Fitting a minibinder to a helical face of a chemotaxis protein

How can a small protein cover a greasy surface while also satisfying the polar groups scattered across it? That is the problem posed by this site on a chemotaxis protein from a Nitrospinota bacterium. Its helices expose aromatic rings and leucines beside charged and hydrogen-bonding side chains, which are costly to bury without partners. The binder has 63 residues and two helices. Every structure and binding effect described here is a computer's prediction, not a measurement.

Target sequence: MNRMISPDKLNSPLCSVGLLRGRLSFVMQAIQGRRQDNAAHFRVNPRELDDLLAKAQETFSNLLKASYILQTAMENIRSGEEDAFDIYLEDWAMSQTGEILNSVAGFFRELAAFSCDGLSFSPDLYEDGNQIIRQAMENGELT

Starting binder: MIELEKLREKELESRLDFVSDEYDAYSAGSDLSKEEAEERKEKIIEKYKKKGLKILEKDLEEE

Predicted starting complex, target first:
């Protein structure tokens, strides 16, 4: 089966996933900071923060999986080492990138809506992430 | 800090488990014998392990 996606088309989704990895890592650190402050200064049930962190961690794991397969695909294409299974995984990664980006968008919406006993997060934490996703939509990386 | 390196290795193992599962699904629809599929699987897993280790080492150097 011939590849339907040009190898040059992999650079855009790799860049988007890489930028979102960095943003999500930063957001997870911010949630952890709020969780530590809550434990130290407020006797509020931390379940809401724990649930948010768990969702962030799951989203991050999916980004890492996509990043790994896309990076490996680029190396395989550049070296000329592609068999049928390599192409199968590359097609999977491209088809899943849209679903993963939508999942990240959903997480940023939850972060923006989060409010628990006066705790909320600055728009600065999610607005850059939303812009990265908007650019990916304009580049045709989402389904 | 040293725990970060162990976490990345655990992530590599999880990624290789994913590749293993996807190869099993892929090969189930093929004409390969059971023995041929397993032989190719071993080579594919080793290939992805080596590339995964290079990616992890690159990430560490950028730290």
């Amino acid at each position: 089966m011939n590849r339907m996606i040009s190898p040059d088309k992999l650079n855009s989704p790799l860049c988007s996933v890489g930028l979102l990895r960095g943003r999500l890592s930063f957001v997870m650190q911010a949630i952890q900071g709020r969780r530590q402050d809550n434990a130290a200064h407020f006797r509020v049930n931390p379940r809401e923060l724990d649930d948010l962190l768990a969702k962030a961690q799951e989203t991050f794991s999916n980004l890492l999986k996509a990043s790994y397969i896309l990076q490996t695909a680029m190396e395989n294409i550049r070296s000329g080492e592609e068999d049928a299974f390599d192409i199968y995984l590359e097609d999977w990664a491209m088809s899943q990138t849209g679903e993963i980006l939508n999942s990240v968008a959903g997480f940023f919406r939850e972060l923006a809506a989060f409010s628990c006993d006066g705790l909320s997060f600055s728009p600065d934490l999610y607005e850059d992430g939303n812009q990265i996703i908007r650019q990916a939509m304009e580049n045709g990386e989402l389904t | 800090m040293i725990e970060l390196e162990k976490l990345r290795e655990k992530e590599l193992e999880s990624r290789l488990d994913f590749v293993s599962d996807e190869y099993d699904a892929y090969s189930a629809g093929s004409d390969l014998s059971k023995e041929e599929a397993e032989e190719r699987k071993e080579k594919i897993i080793e290939k992805y392990k080596k590339k995964g280790l290079k990616i992890l080492e690159k990430d560490l150097e950028e730290e």

Each trial makes two swaps in the parent, the best binder so far. A variant that comes out ahead becomes the parent, and any other is dropped.

1. What does K47F/Y48L do on the second helix, where K47 and Y48 both bind target D86, K47 bonds to the backbone of target E81, and Y48 also meets target Y68, T72 and L89? It gives a predicted loss, with no reliable placement of the binder. Neither new side chain can hydrogen-bond, which may leave the target's aspartate unsatisfied.

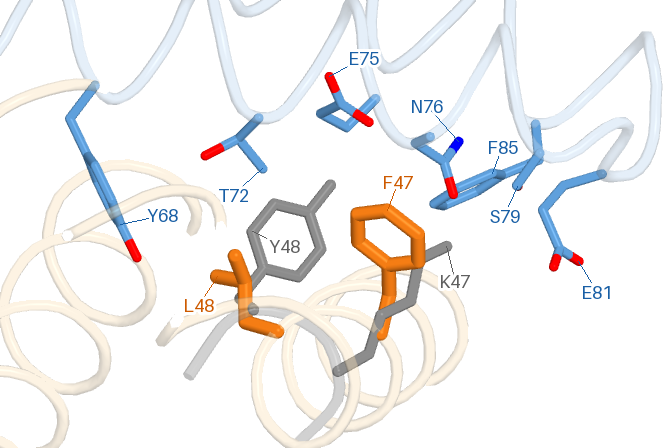
Y48L and K47F near target Y68, T72, E81 and F85, with old side chains gray, new ones orange and target residues blue. In every panel, a dashed line is a polar contact in that particular model; a bond that most other predictions lack is treated as absent in the text.

2. How does E11K/Y48F fare, given that E11 rests on target L64 and Y48 hydrogen-bonds to target D86? Predicted binding is reduced, and the model settles on no clear arrangement. Phenylalanine keeps the ring but lacks the hydroxyl, a plausible cost, though the charge reversal could equally be responsible.

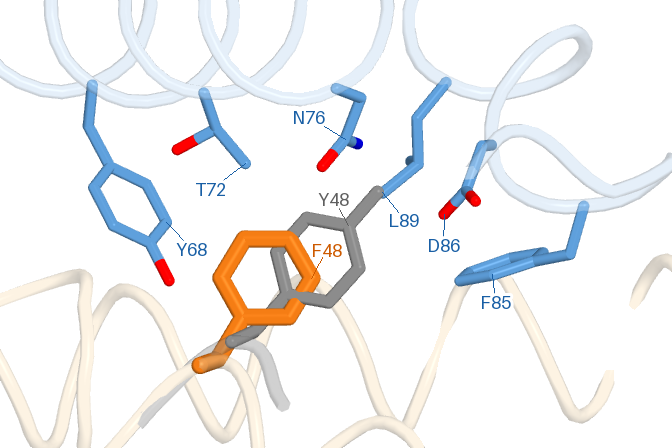
Y48F, laid onto the parent's pose, near target T72, N76, D86 and L89.

3. What follows from R8Y/F18E, when R8 has no steady contact and F18 lies against target W92? The variant comes out ahead in the prediction and becomes the parent. Y8 hydrogen-bonds to target R21 and packs against target L64, while E18 forms a salt bridge with target K65. Binder Y48 also gains a bond to target N76, although a few second-helix contacts lapse. Both swaps seem to suit their neighbors, so neither can claim the gain alone.

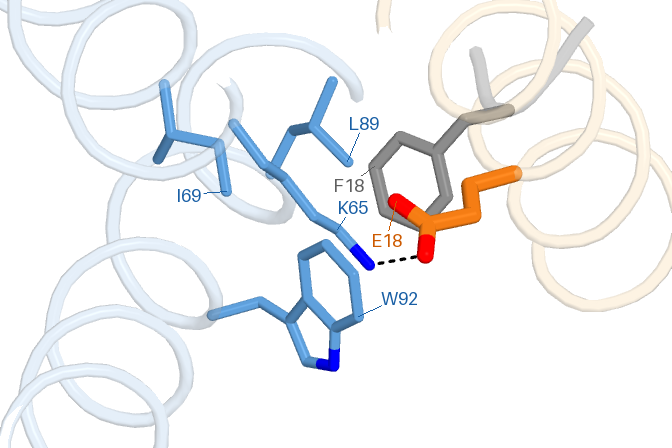
F18E beside target K65, I69, L89 and W92.

4. What comes of V19F/S30K, with V19 nestled against target F85 and L89, and S30 in a loop with no lasting contact? The result is a large predicted loss, without a trustworthy pose. A phenyl ring may be too bulky for the valine's place.

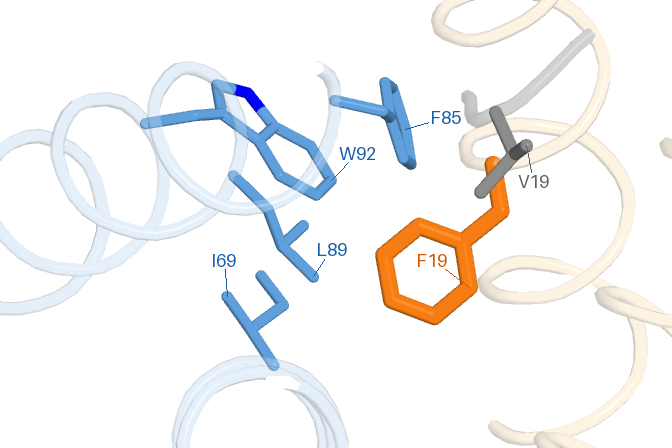
V19F among target I69, F85, L89 and W92.

5. Does S14K/S30K matter, when neither serine steadily touches the target? It brings a large predicted gain, and both lysines pass into the new parent. Neither makes a steady contact, but elsewhere binder Y8 reaches target F60, I55 meets target T72, and K58 bonds to target Q71. Added positive charge might favor the fold or placement of this acidic binder, though the contacts do not reveal the cause. Since S30K is tolerated here, V19F is the likelier culprit in trial 4.

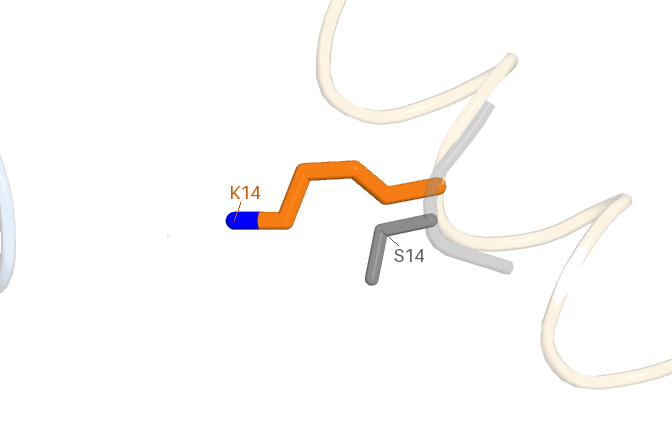
S14K, with no target residue close enough to be drawn.

6. What about E11A/V19F, where E11 now lies across target S61, L64 and Y68, and V19 touches target F85 and L89? The pair is predicted to destabilize the complex severely, and the binder's position is uncertain. A second loss with V19F adds to the suspicion of crowding, though alanine also offers less packing surface.

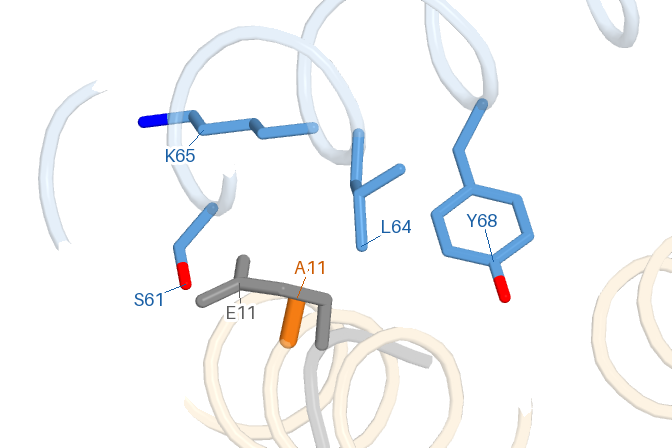
E11A, laid onto the parent's pose, near target S61, L64, K65 and Y68.

7. How does the site take L12F/D59E, when L12 leans on target Y68, and D59 pairs with target R21 and hydrogen-bonds to target S67 and Q71? This variant falls far behind in the prediction. F12 still touches target Y68, and E59 keeps the salt bridge but loses the bond to target S67. Binder K58 and E62 also lose polar contacts, suggesting a network sensitive to side-chain length.

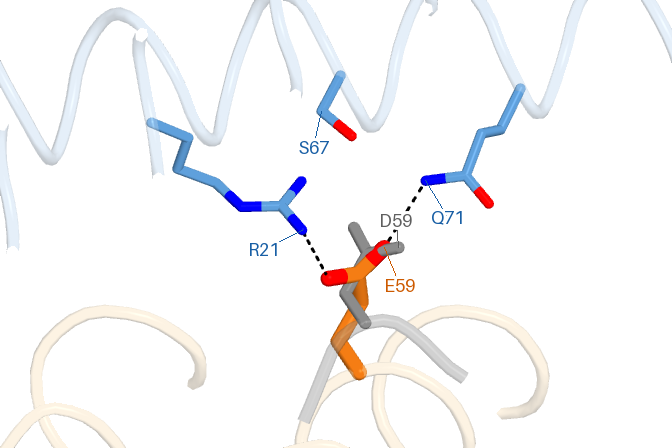
D59E with target R21, S67 and Q71.

8. What happens with L7F/E63D, given that L7 packs against target F60 and the terminal E63 pairs with target R21? Predicted binding is sharply reduced. F7 adds contact with target L64, but binder I2 and L4 lose their holds, and D63 has no steady partner. The ring may displace the start of the chain, while aspartate may be too short to reach the arginine.

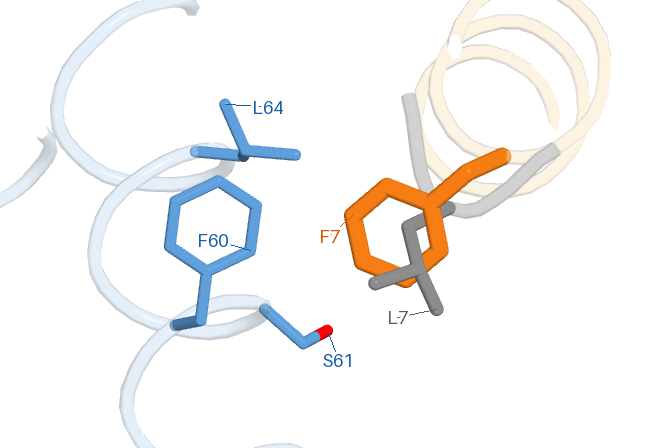
L7F near target F60, S61 and L64.

9. Where does R15F/E22Q lead, with R15 lying on target Y68 and I69, and E22 on target F85 and L89 while bonding to target Y88? It is predicted to impair binding. F15 adds target T72 and Q22 adds target W92, but the bond to target Y88 disappears and binder D59 loses its bond to target S67. The extra packing apparently does not repay those losses.

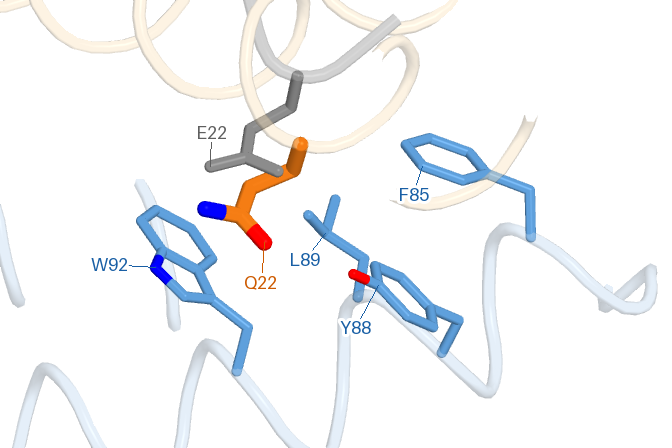
E22Q among target F85, Y88, L89 and W92.

10. What is the effect of A25V/I55F, when A25 only grazes target Y88 and I55 fits against target Y68, Q71 and T72? A large predicted loss follows. V25 is still marginal, F55 loses target T72, and binder K58 lets go of target Q71. The ring probably fits this spot less well than isoleucine.

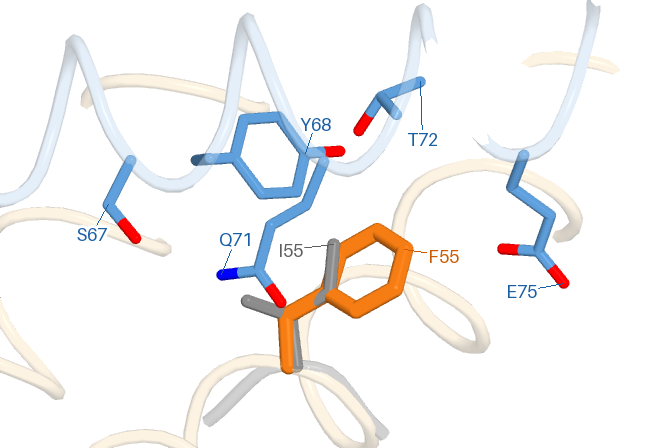
I55F near target Y68, Q71, T72 and E75.

11. And L12Y/Y48F, where L12 touches target Y68, and Y48 packs on target T72 and L89 and bonds to target N76 and D86? Predicted binding is greatly reduced. Y12 makes no steady contact, while F48 keeps the packing and adds a backbone bond to target Y68 but loses both earlier hydrogen bonds. As in trial 2, the hydroxyl looks valuable, though it is again not tested alone.

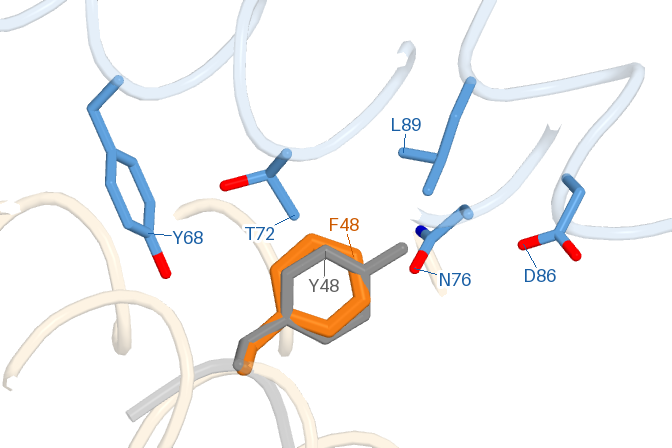
Y48F with target Y68, T72, N76, D86 and L89.

12. What does V19T/E62R bring, given V19's place against target F85 and L89 and E62's salt bridge with target R21? It is predicted to impair binding badly, leaving no dependable pose. Threonine puts a hydroxyl into a greasy patch, and arginine faces a like charge, so either could be at fault.

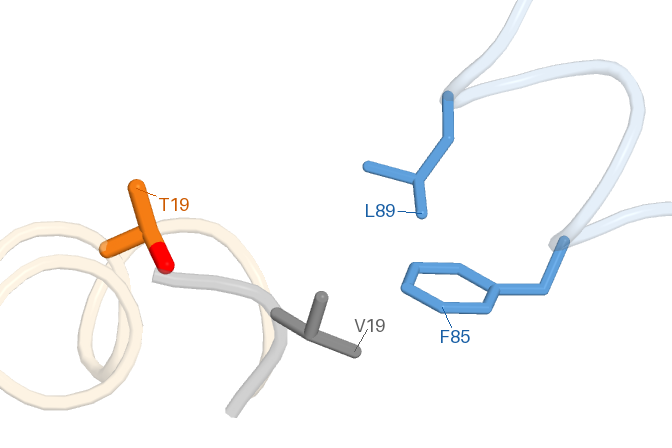
V19T, laid onto the parent's pose, beside target F85 and L89.

13. How much changes with Y8F/I55L, when Y8 bonds to target R21 and Y68 and packs on target F60 and L64, and I55 meets target Y68, Q71 and T72? The variant comes out far behind in the prediction. F8 keeps only the packing, and L55 loses target T72. Despite new hydrogen bonds from binder E11 and E22, the missing hydroxyl and the altered branching may each cost more.

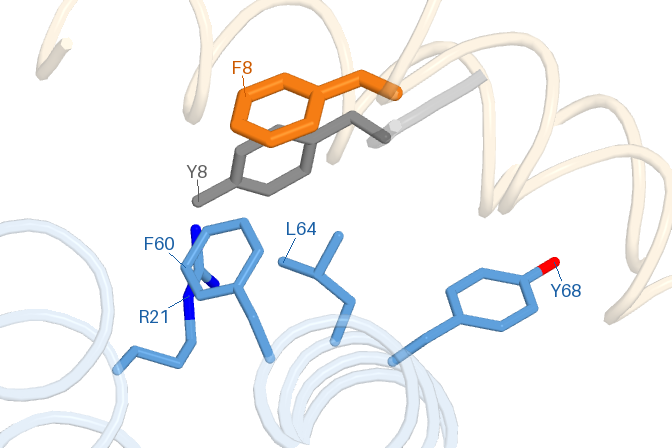
Y8F near target R21, F60, L64 and Y68.

14. What results from E11Q/E18V, with E11 against target S61, L64 and Y68, and E18 paired with target K65? The predicted loss is large. Q11 keeps the same neighbors, while V18 trades the salt bridge for target W92, much as F18 once sat. Removing two negative charges near the target's lysine is a plausible cause.

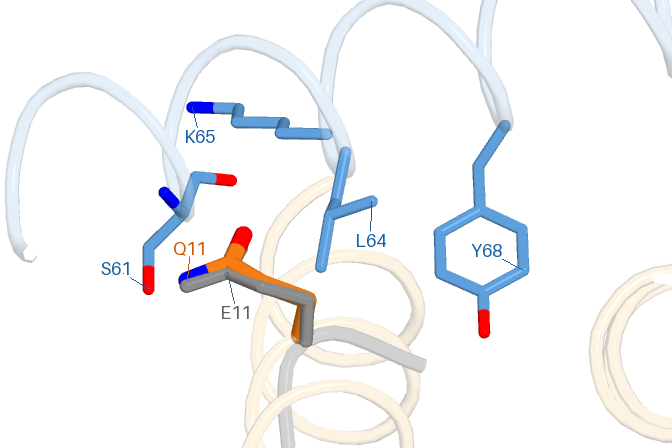
E11Q beside target S61, L64, K65 and Y68.

15. What should we expect of Y26V/D59L, when Y26 covers target A84, F85 and Y88, and D59 bonds to target R21, S67 and Q71? The swaps are predicted to destabilize the complex greatly. V26 no longer reaches target A84, and L59 merely brushes target R21 and L64. Less coverage and the loss of several polar partners probably both contribute.

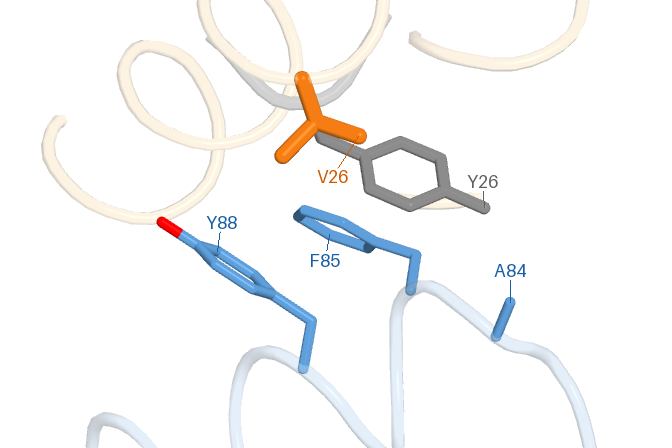
Y26V with target A84, F85 and Y88.

16. How about L4F/K47N, where L4 rests on target F60 and K47 pairs with target D86? Predicted binding drops steeply, and no convincing pose emerges. The ring may crowd its neighbors, and the short, neutral asparagine cannot form a salt bridge.

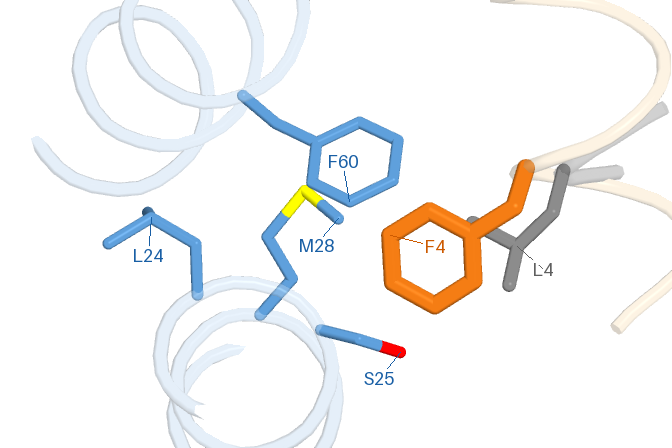
L4F, laid onto the parent's pose, near target L24, S25, M28 and F60.

17. What does E11Y/I55N do, given that E11 and I55 both pack against target Y68 from different helices? It produces a large predicted loss, with the binder's placement in doubt. Tyrosine removes a charge near target K65 and asparagine gives up nonpolar surface, and either could unsettle the middle of the interface.

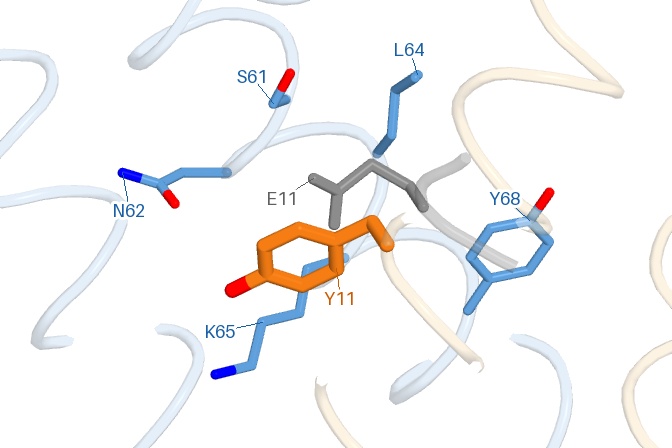
E11Y, laid onto the parent's pose, near target S61, L64, K65 and Y68.

18. How does I2L/Y26I compare, when I2 touches target M28 and Q57, and Y26 spans target A84, F85 and Y88? It lands far behind in the prediction and yields no reliable structure for the complex. As in trial 15, an aliphatic side chain may cover too little at position 26, though the swap at position 2 could also matter.

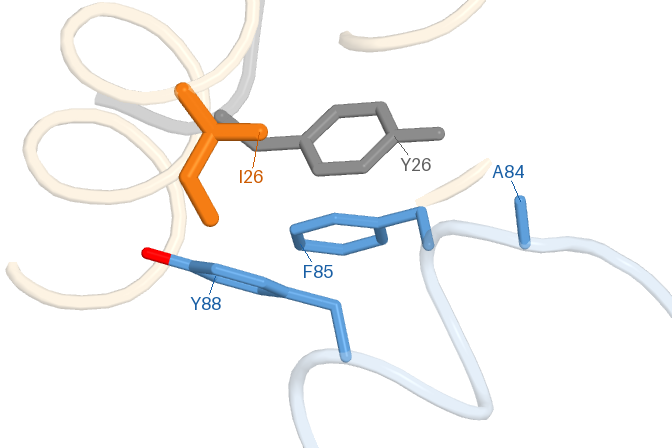
Y26I, laid onto the parent's pose, beside target A84, F85 and Y88.

19. What follows from E18R/G52P, with E18 paired to target K65 and G52 only just touching target Y68? The pair is predicted to impair binding severely, and the pose is unresolved. Arginine likely repels the lysine, and proline tends to break a helix.

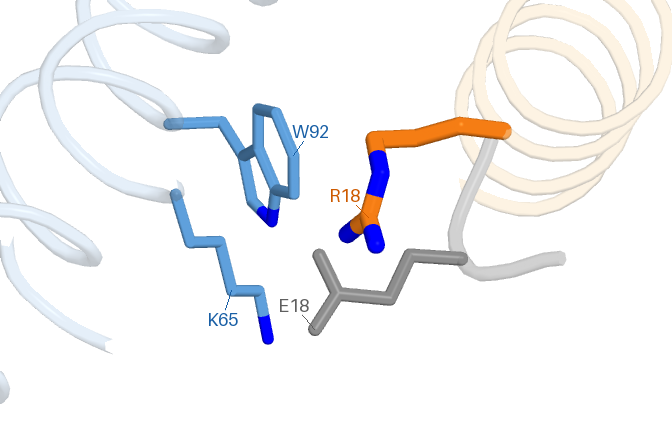
E18R near target K65 and W92.

The best design overall comes from trial 5 and carries R8Y/S14K/F18E/S30K. Its predicted binding is greatly improved over the start, and its interface is modelled with confidence.

Final binder: MIELEKLYEKELEKRLDEVSDEYDAYSAGKDLSKEEAEERKEKIIEKYKKKGLKILEKDLEEE

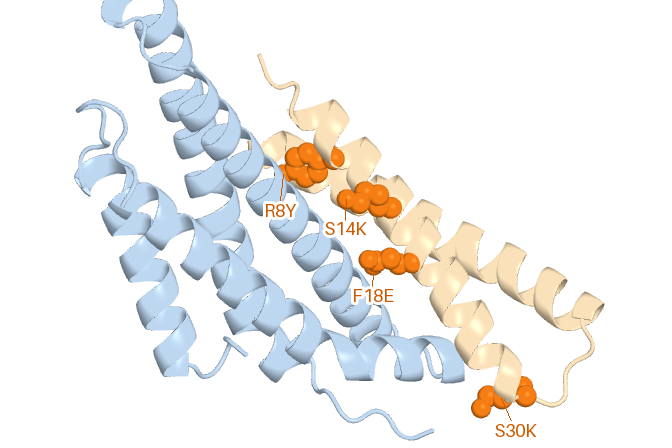
The whole final complex, with the target pale blue, the binder pale orange and side chains that differ from the start as orange spheres.

So what does this target want? Because the swaps come in pairs, each preference is an inference. For packing, the predictions favor aliphatic side chains on the binder: I2 by target M28, L4 and L7 on target F60, L12 and I55 on target Y68, and V19 on target F85 and L89. They favor a broad ring at binder position 26, and tyrosines at 8 and 48, which pack while bonding to target R21 and to target N76 and D86, respectively.

For polar partners, they favor binder D59, E62 and E63 around target R21, E18 opposite target K65, E22 by target Y88, and K47 opposite target D86, with E11 and R15 retained along the first helix. Lysines at binder positions 14 and 30 are favored together, without direct contact. The predictions disfavor new rings in place of the aliphatic contacts, removal of the tyrosine hydroxyls, and any change to the charge or reach of the paired side chains.